Shaping a nanobody against a Lonsdalea DUF4440 protein

The starting design is a 115-residue nanobody that lays its three CDR loops across the strands and neighbouring loops of a DUF4440 domain-containing protein from Lonsdalea. All structures and binding outcomes here are computed, not measured.

Target: MQEAKMERVRLLEARLRQAMLDSDVTALETLLDRELIFVSHLGQALGRRDDLDAHRSGLIKIHDLQTANERILLKDNVAIVAVKTQISGSFGGQPSDGVFLFTRTWLLSPDSMNGRVIAATSVRLISEDAMPPYLDFQLS

Starting nanobody: QLQLVESGGGLVQAGGSMRLSCAASRNSVFASMGWHRQAPGKQRELVAKIFIKKPTYADSVKGRFTISRDNTKNTVYLQMNSLKVEDTAVYYCAARSVEDDEGYWGQGTQVTVSS

Predicted structure:
Amino acid sequence: MQEAKMERVRLLEARLRQAMLDSDVTALETLLDRELIFVSHLGQALGRRDDLDAHRSGLIKIHDLQTANERILLKDNVAIVAVKTQISGSFGGQPSDGVFLFTRTWLLSPDSMNGRVIAATSVRLISEDAMPPYLDFQLS
Amino acid sequence: QLQLVESGGGLVQAGGSMRLSCAASRNSVFASMGWHRQAPGKQRELVAKIFIKKPTYADSVKGRFTISRDNTKNTVYLQMNSLKVEDTAVYYCAARSVEDDEGYWGQGTQVTVSS
């Protein structure tokens, strides 16, 4: 039961990732709640319409997504996902590559495999000017 | 434990070319991979790096060196053309992993450019 719900959430996350990669507005409309609250890594409060419009217009283009360190917390029909995501893409025609931590709250349907994201946030973790630190090249 | 292993260094005449390779000992999602170098008596300096898909070069190597990365592999390459005696240094591979948010250095490979 818990394992089946965990797998269901992983499948929903995979569908969301593919919809983002394809700018599949129809799939995104199904996966995002009408009242979605999304706070971007820039601190902007956005809704489903904003995300759909950005994909539909080509304002956001995602070329590649790679994920790491996915954590899932299940409470009844609510799933909270935290995942590191490396994105290669563009925003407004400008390269916008980065590594982000996304947190999403899924509301799971009680009688199907469906679910909708009702809340999401993102935080930028790694930017292009980050390299390994120059720690102690005079090493002991 | 994750290790970066350089290969391809050695002796080359000025004006020549050389290709360095660096492979990670296990799969990881690397946000950046790159090359630094340290000549005798000098500080280690950036030569070239790739952040996700964007390369950046030190001014001293622009147009002569090309960094590239295998999209599905944990390997980064440095093609060095039109080598000069001042390119003589130990070249270190560096990488930053998304999974453990750590920076890694290789042990270095010597490049010697003779006149």

CDR1 rests on target Gln66, Gln86 and Ile126, CDR2 covers the area around Asp97 and Glu128, and CDR3 reaches Ala68, Lys84 and Val99. Numbering is sequential along each chain, not by an antibody scheme. Changes are always to the nanobody, and the residues they touch are the target's. Each candidate is built on the best design so far, the template.

Phenylalanine 51 to tyrosine alters a ring lying against Asp97, Gly98 and Ile126 through Glu128, and glutamate 99 to histidine alters a contact with Ala68 and Asn69. Would dropping this candidate mean missing a better binder?

Prediction: No, binding declines sharply. No reliable pose emerges, so contacts cannot explain the loss.

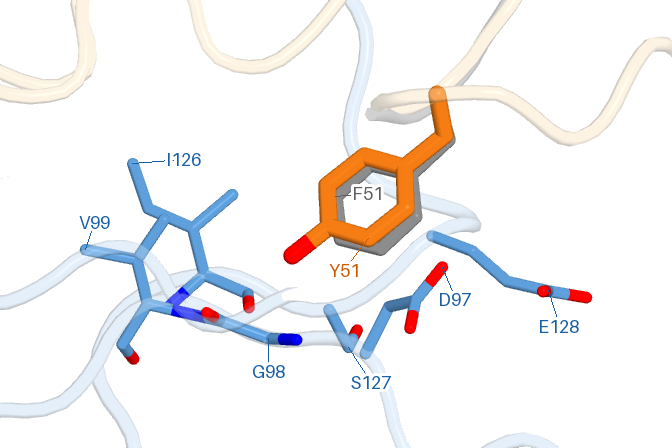
Phenylalanine 51 to tyrosine, overlaid on the template pose near target Asp97 and Ile126, with the old side chain gray, the new orange and the target blue. These views use one predicted model apiece and draw its polar contacts as dashes; the text counts only contacts that most of the models share.

Valine 29 sits against Gln66 and Gln86, and alanine 94 against Pro132. Does changing valine 29 to histidine and alanine 94 to tryptophan compromise recognition?

Prediction: Yes, severely. Added bulk could be responsible, but there is no dependable pose to show it.

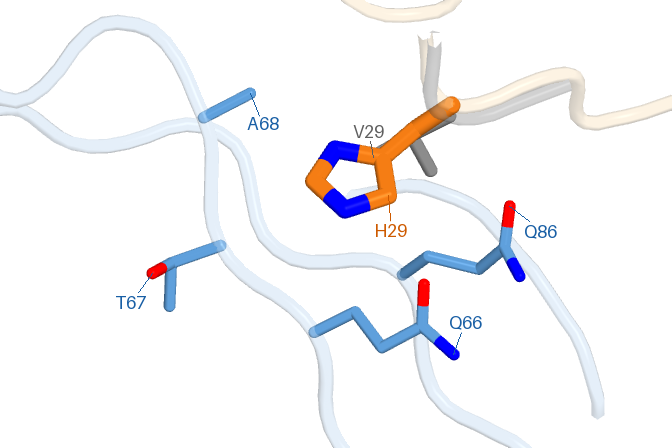
Valine 29 to histidine, beside target Gln66 and Gln86.

Serine 32 grazes Ala130 and Met131, while valine 98 touches Val99 and Lys84, hydrogen-bonding to the latter through its backbone. Do serine 32 to isoleucine and valine 98 to isoleucine strengthen binding?

Prediction: Yes, binding appears stronger, and both enter the template. Binder Ile32 settles against Ala130 and Met131, while Ile98 adds Ala68 and Ile126 to the old contacts. Extra nonpolar packing probably helps, though neither change can be credited alone.

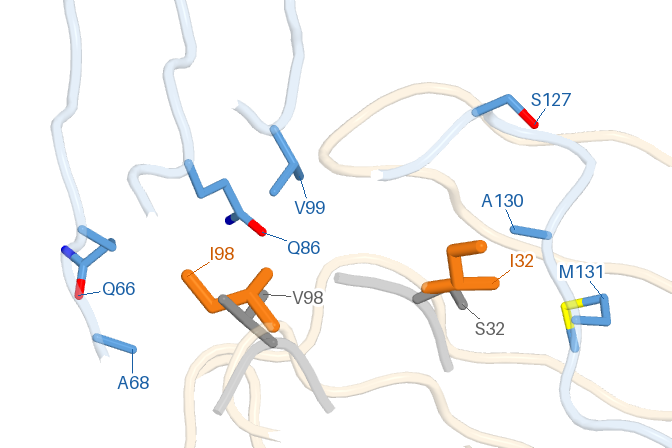
Serine 32 and valine 98 to isoleucine, with target Ala68, Val99 and Met131.

Arginine 96, in CDR3, now only brushes Ile126 and Ala130. With arginine 96 to tyrosine, is binding tightened or loosened?

Prediction: Tightened, by the look of it, and the change is kept. The ring meets Ile126, Tyr134 and Phe137, and the pose shifts, bringing binder Ile32 and His36 against Phe137 too. An aromatic ring likely suits this hydrophobic patch better than a charge, outweighing hydrogen bonds lost in CDR2.

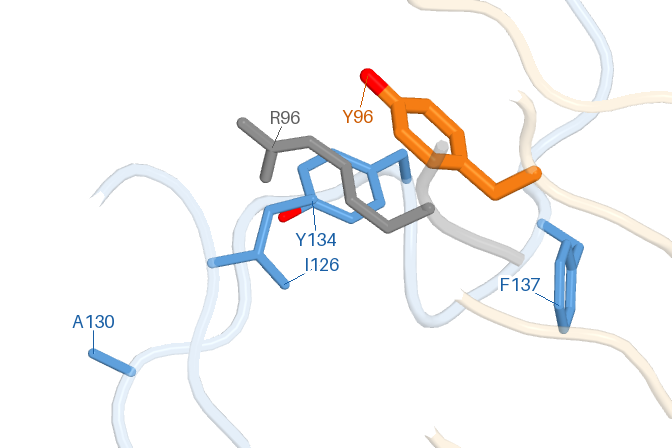
Arginine 96 to tyrosine, among target Ile126, Tyr134 and Phe137.

Tyrosine 96 to valine removes that ring, while valine 29 to glutamine alters the contact with Gln66 and Gln86. How does this candidate compare with the template?

Prediction: It binds far more weakly. In a shifted pose, binder Val96 reaches only Met131, and Gln29 only Gln66. Lost packing at either site could be the cause.

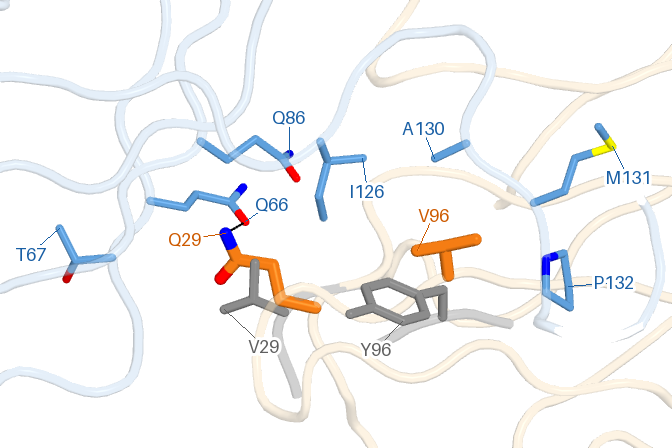
Tyrosine 96 to valine and valine 29 to glutamine, with target Gln66, Ile126 and Met131.

Alanine 31 hydrogen-bonds to Gln86 through its backbone, and isoleucine 52 lies against Gln86, Ser88, Asp97 and Gly98. With alanine 31 to threonine and isoleucine 52 to phenylalanine, does binding go down?

Prediction: Yes, it drops. Binder Thr31 bonds to Gln86 and touches Val99 and Ile126, and Phe52 adds Ile87. However, the pose moves and contacts elsewhere disappear, perhaps to accommodate the added bulk.

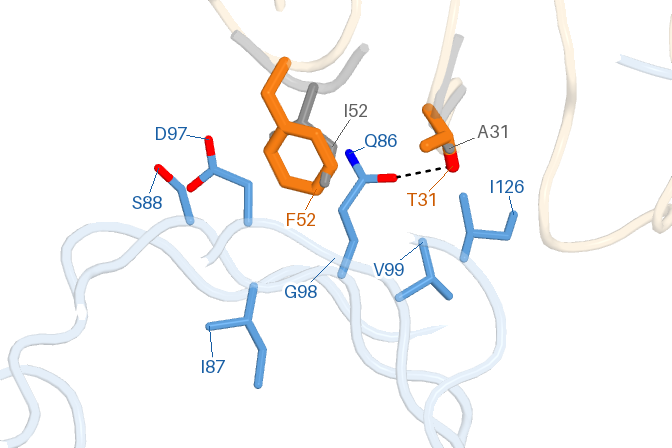
Alanine 31 to threonine and isoleucine 52 to phenylalanine, around target Gln86, Ile87 and Val99.

Alanine 31 to tyrosine enlarges the residue beside Gln86, and isoleucine 98 to tryptophan enlarges the one at Ala68, Lys84 and Val99. Would skipping this pair mean overlooking a better binder?

Prediction: No, binding falls steeply. The nanobody finds no convincing placement, possibly because one or both rings lack room.

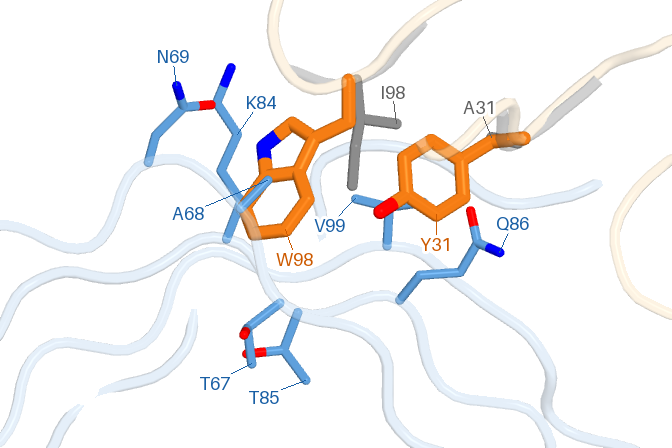
Alanine 31 to tyrosine and isoleucine 98 to tryptophan, overlaid on the template pose near target Ala68 and Gln86.

Alanine 31 bonds to Gln86, and isoleucine 32 leans on Leu135 and Phe137. Do alanine 31 to leucine and isoleucine 32 to lysine compromise recognition?

Prediction: Yes, recognition suffers. Binder Leu31 trades Gln86 for Ile126, and Lys32 hydrogen-bonds to the backbone of Leu135. These contacts seem a poor exchange for the original bond and nonpolar packing.

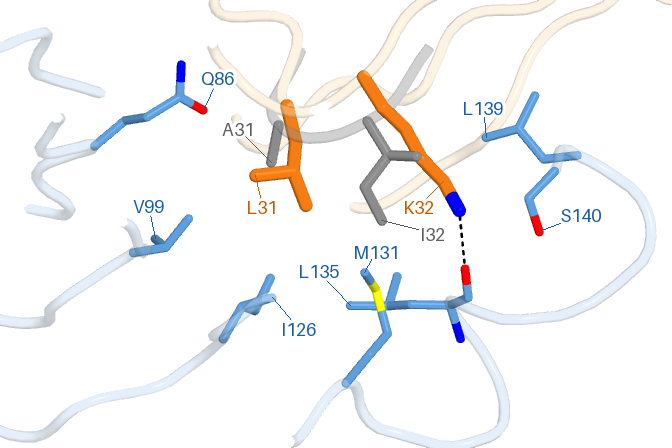
Alanine 31 to leucine and isoleucine 32 to lysine, with target Gln86, Ile126 and Leu135.

Phenylalanine 30 skims Gln86, while isoleucine 98 engages Ala68, Lys84 and Val99. Do phenylalanine 30 to leucine and isoleucine 98 to leucine give stronger binding?

Prediction: No, it appears weaker. Both leucines keep their partners, but binder Ala31 loses its bond to Gln86 and Ile32 leaves Phe137. Small differences in shape may unsettle the neighbours.

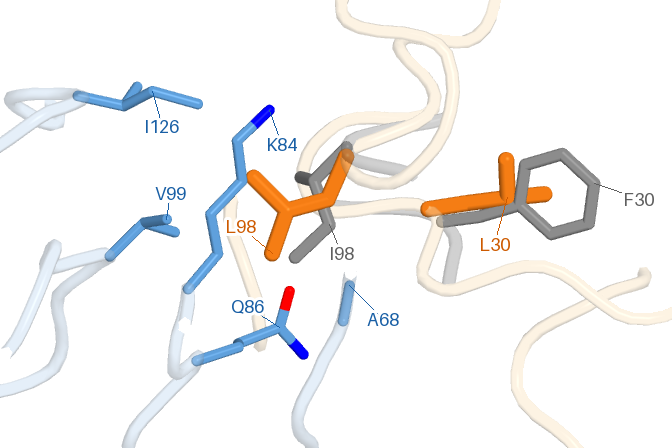
Phenylalanine 30 and isoleucine 98 to leucine, near target Ala68, Lys84 and Gln86.

Valine 29 rests on Gln66 and Gln86, and alanine 31 bonds to Gln86. With valine 29 to isoleucine and alanine 31 to threonine, is binding tightened or loosened?

Prediction: Tightened, it seems, and both join the template. Binder Ile29 keeps both glutamines, while Thr31 hydrogen-bonds to Gln86 and touches Val99. Modest growth plausibly fills space while preserving a polar partner for Gln86. Thr31 also appeared in a losing pair with Phe52, so the accompanying change matters.

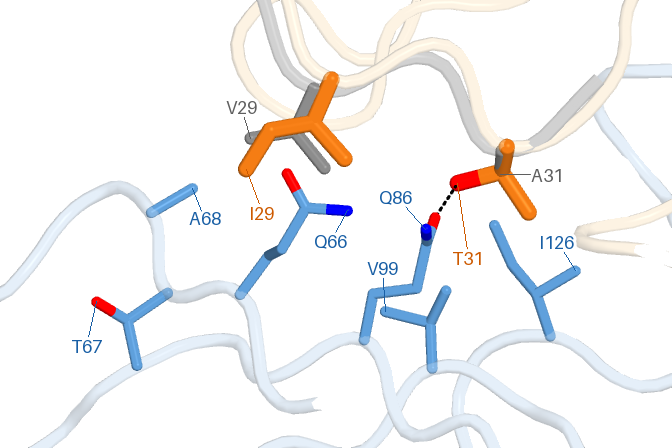
Valine 29 to isoleucine and alanine 31 to threonine, with target Gln66, Gln86 and Val99.

Alanine 95 hardly reaches Phe137, while isoleucine 98 nestles against Ala68 and Val99. How does binding compare after changing alanine 95 to methionine and isoleucine 98 to phenylalanine?

Prediction: It is much weaker than the template's. Crowding in CDR3 is possible, but no trustworthy pose supports an explanation.

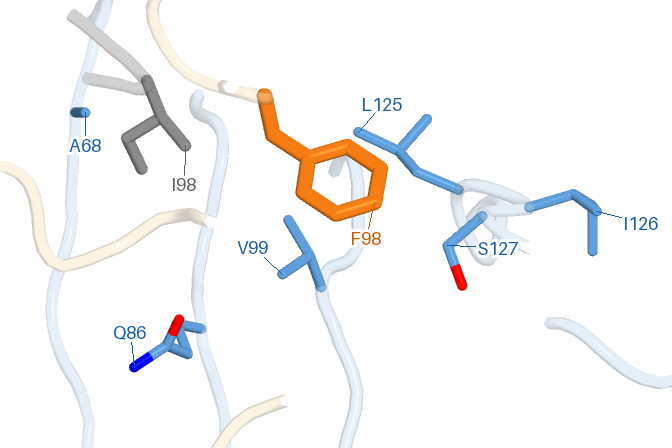
Isoleucine 98 to phenylalanine, near target Ala68, Val99 and Ile126.

Isoleucine 52 touches Gln86, Asp97 and Gly98, and lysine 53 touches Ser88. With isoleucine 52 to valine and lysine 53 to arginine, does binding go down?

Prediction: No, it holds about steady, and the template stays. Binder Arg53 forms a salt bridge with Asp97 and hydrogen bonds to Ser88 and the Gly89 backbone, while Val52 swaps Gly98 for Ser88. The new polar contacts may only repay the cost of displacing water.

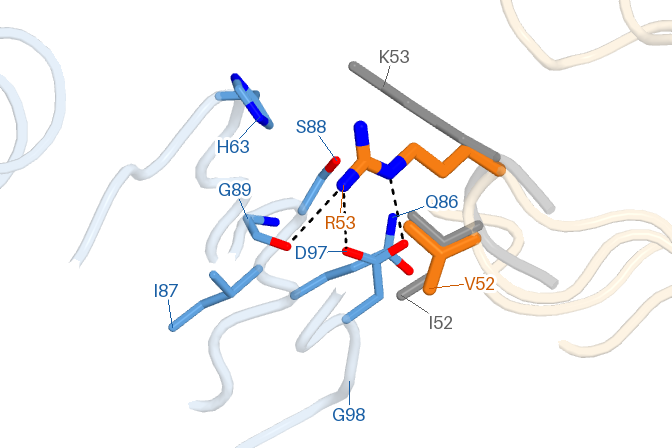
Isoleucine 52 to valine and lysine 53 to arginine, with target Ser88, Gly89 and Asp97.

Isoleucine 29 to asparagine alters the contact with Gln66 and Gln86, and threonine 31 to alanine the one with Gln86 and Val99. Would leaving this candidate out cost a better binder?

Prediction: No, binding declines greatly. Binder Asn29 bonds to the Thr67 backbone, and Ala31 scarcely reaches its partners. The weakened hold around Gln86 is a likely cause.

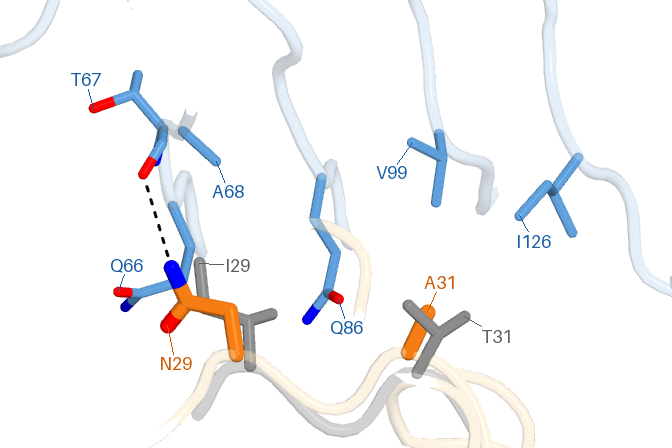
Isoleucine 29 to asparagine and threonine 31 to alanine, near target Thr67 and Gln86.

Isoleucine 52 covers Gln86, Asp97 and Gly98, and isoleucine 98 covers Ala68 and Val99. Do isoleucine 52 to glutamine and isoleucine 98 to asparagine compromise recognition?

Prediction: Yes, badly. Binder Gln52 gains hydrogen bonds to the Ile87 and Gly98 backbones, but Asn98 retains only its backbone bond to Lys84. Polar bonds apparently fail to replace hydrophobic packing.

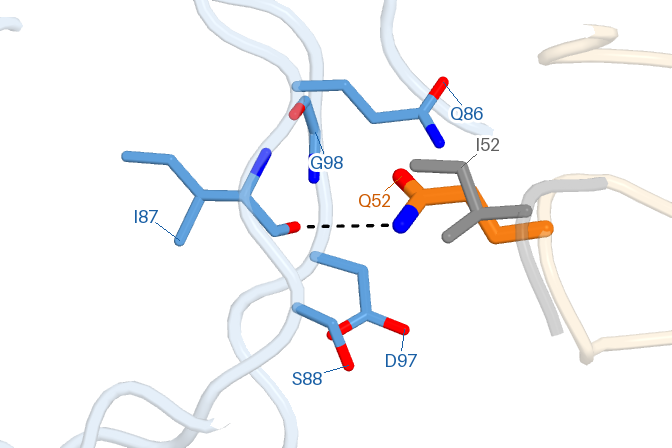
Isoleucine 52 to glutamine, beside target Ile87 and Gly98.

Isoleucine 98 to asparagine, at Ala68 and Val99, now comes with aspartate 101 to tyrosine, at a glancing contact with Lys84. Does this candidate bind more strongly?

Prediction: No, it appears far weaker. Binder Asn98 loses Ala68, and Tyr101 only brushes Lys84 and Tyr134. Both Asn98 candidates fare poorly, suggesting a need for a nonpolar side chain, though neither isolates it.

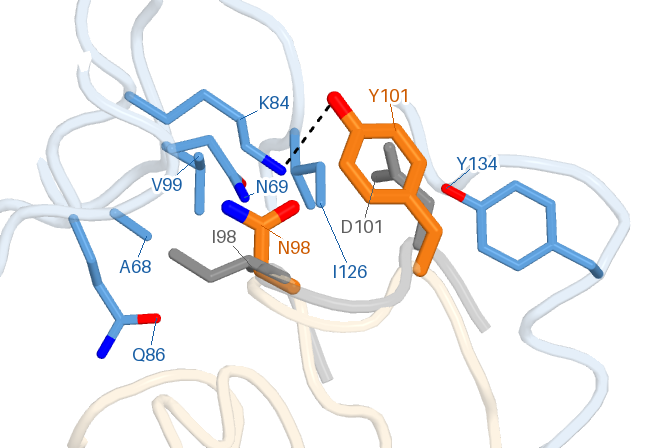
Isoleucine 98 to asparagine and aspartate 101 to tyrosine, with target Ala68, Lys84 and Tyr134.

Phenylalanine 51 spans Asp97, Ile126 through Glu128 and Met131, while isoleucine 52 meets Gln86, Asp97 and Gly98. Do phenylalanine 51 to leucine and isoleucine 52 to valine tighten or loosen binding?

Prediction: They appear to loosen it. Binder Leu51 keeps only Ser127, and Val52 again trades Gly98 for Ser88. Since Val52 was tolerated alongside Arg53, the missing ring is the likelier cause.

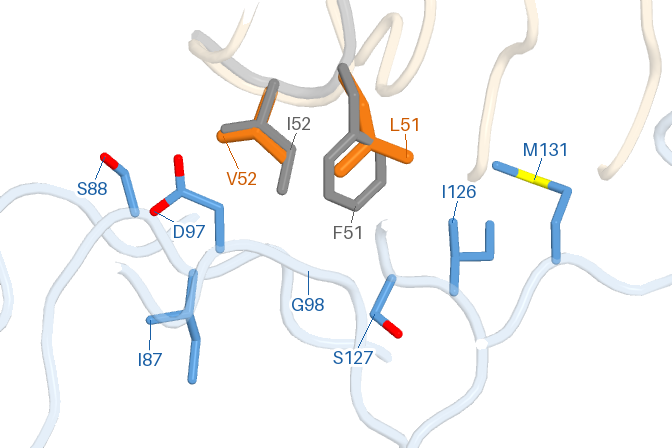
Phenylalanine 51 to leucine and isoleucine 52 to valine, near target Ser88, Asp97 and Ser127.

Lysine 49 grazes Met131, and lysine 53 rests on Ser88. How does a candidate with lysine 49 to leucine and lysine 53 to alanine compare with the template?

Prediction: It binds much more weakly, with no credible pose. These modest contacts do not explain so large a loss.

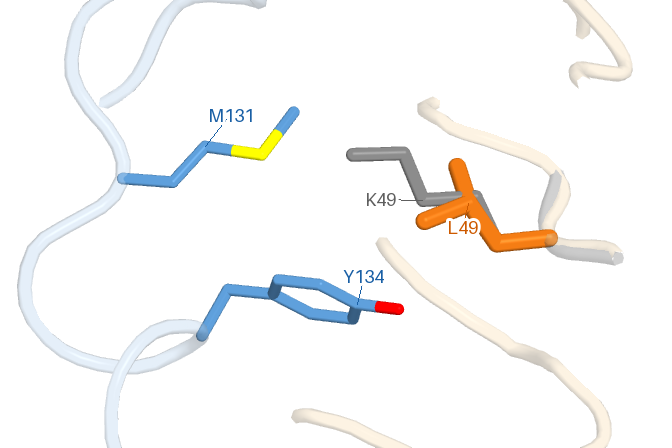
Lysine 49 to leucine, overlaid on the template pose near target Met131 and Tyr134.

Isoleucine 32 to tryptophan enlarges the residue on Met131, and phenylalanine 51 to leucine removes the ring spanning Asp97 and Ile126 through Glu128. Does binding go down?

Prediction: Yes, steeply. Binder Trp32 adds Pro132 and Leu135, but Leu51 moves to Glu128, Asp129 and Pro132, and binder Lys54 loses its salt bridge to Glu128. CDR2 seems to be pushed out of place.

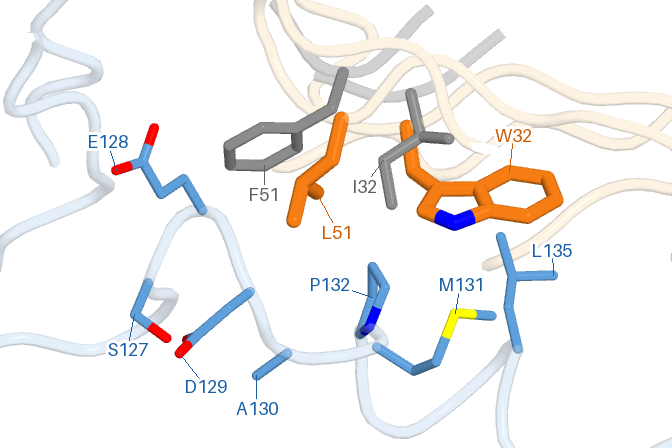
Isoleucine 32 to tryptophan and phenylalanine 51 to leucine, with target Glu128, Met131 and Pro132.

The best design carries valine 29 to isoleucine, alanine 31 to threonine, serine 32 to isoleucine, arginine 96 to tyrosine and valine 98 to isoleucine. It is predicted to bind far better than the start, with moderate confidence in the modelled interface.

Final nanobody: QLQLVESGGGLVQAGGSMRLSCAASRNSIFTIMGWHRQAPGKQRELVAKIFIKKPTYADSVKGRFTISRDNTKNTVYLQMNSLKVEDTAVYYCAAYSIEDDEGYWGQGTQVTVSS

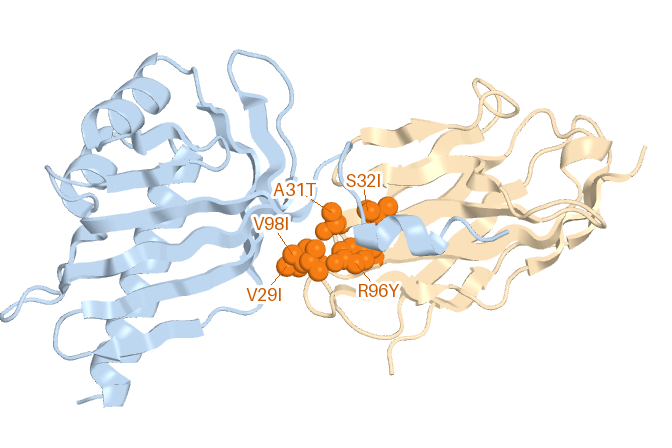
The final complex, with the target pale blue, the nanobody pale orange and the changed side chains as orange spheres.

Against this target, the predictions favor medium-sized, branched hydrophobic side chains: binder Ile29 on Gln66 and Gln86, Ile32 on Met131, Ile52 on Gln86, Asp97 and Gly98, and Ile98 on Ala68 and Val99. They also favor aromatic rings at binder positions 51 and 96, both against Ile126, with Tyr96 the only change tested alone. Polar links complete the interface, from binder Thr31 to Gln86, Lys54 to Glu128 and the Ile98 backbone to Lys84.

The paired changes argue, less directly, against polar residues at binder positions 29 and 98, large rings at 31, 32, 52, 94 and 98, replacing Phe51, and removing Lys49 and Lys53 together. Small gains in packing tend to fare better than big jumps in size or hydrogen bonds gained at packing's expense.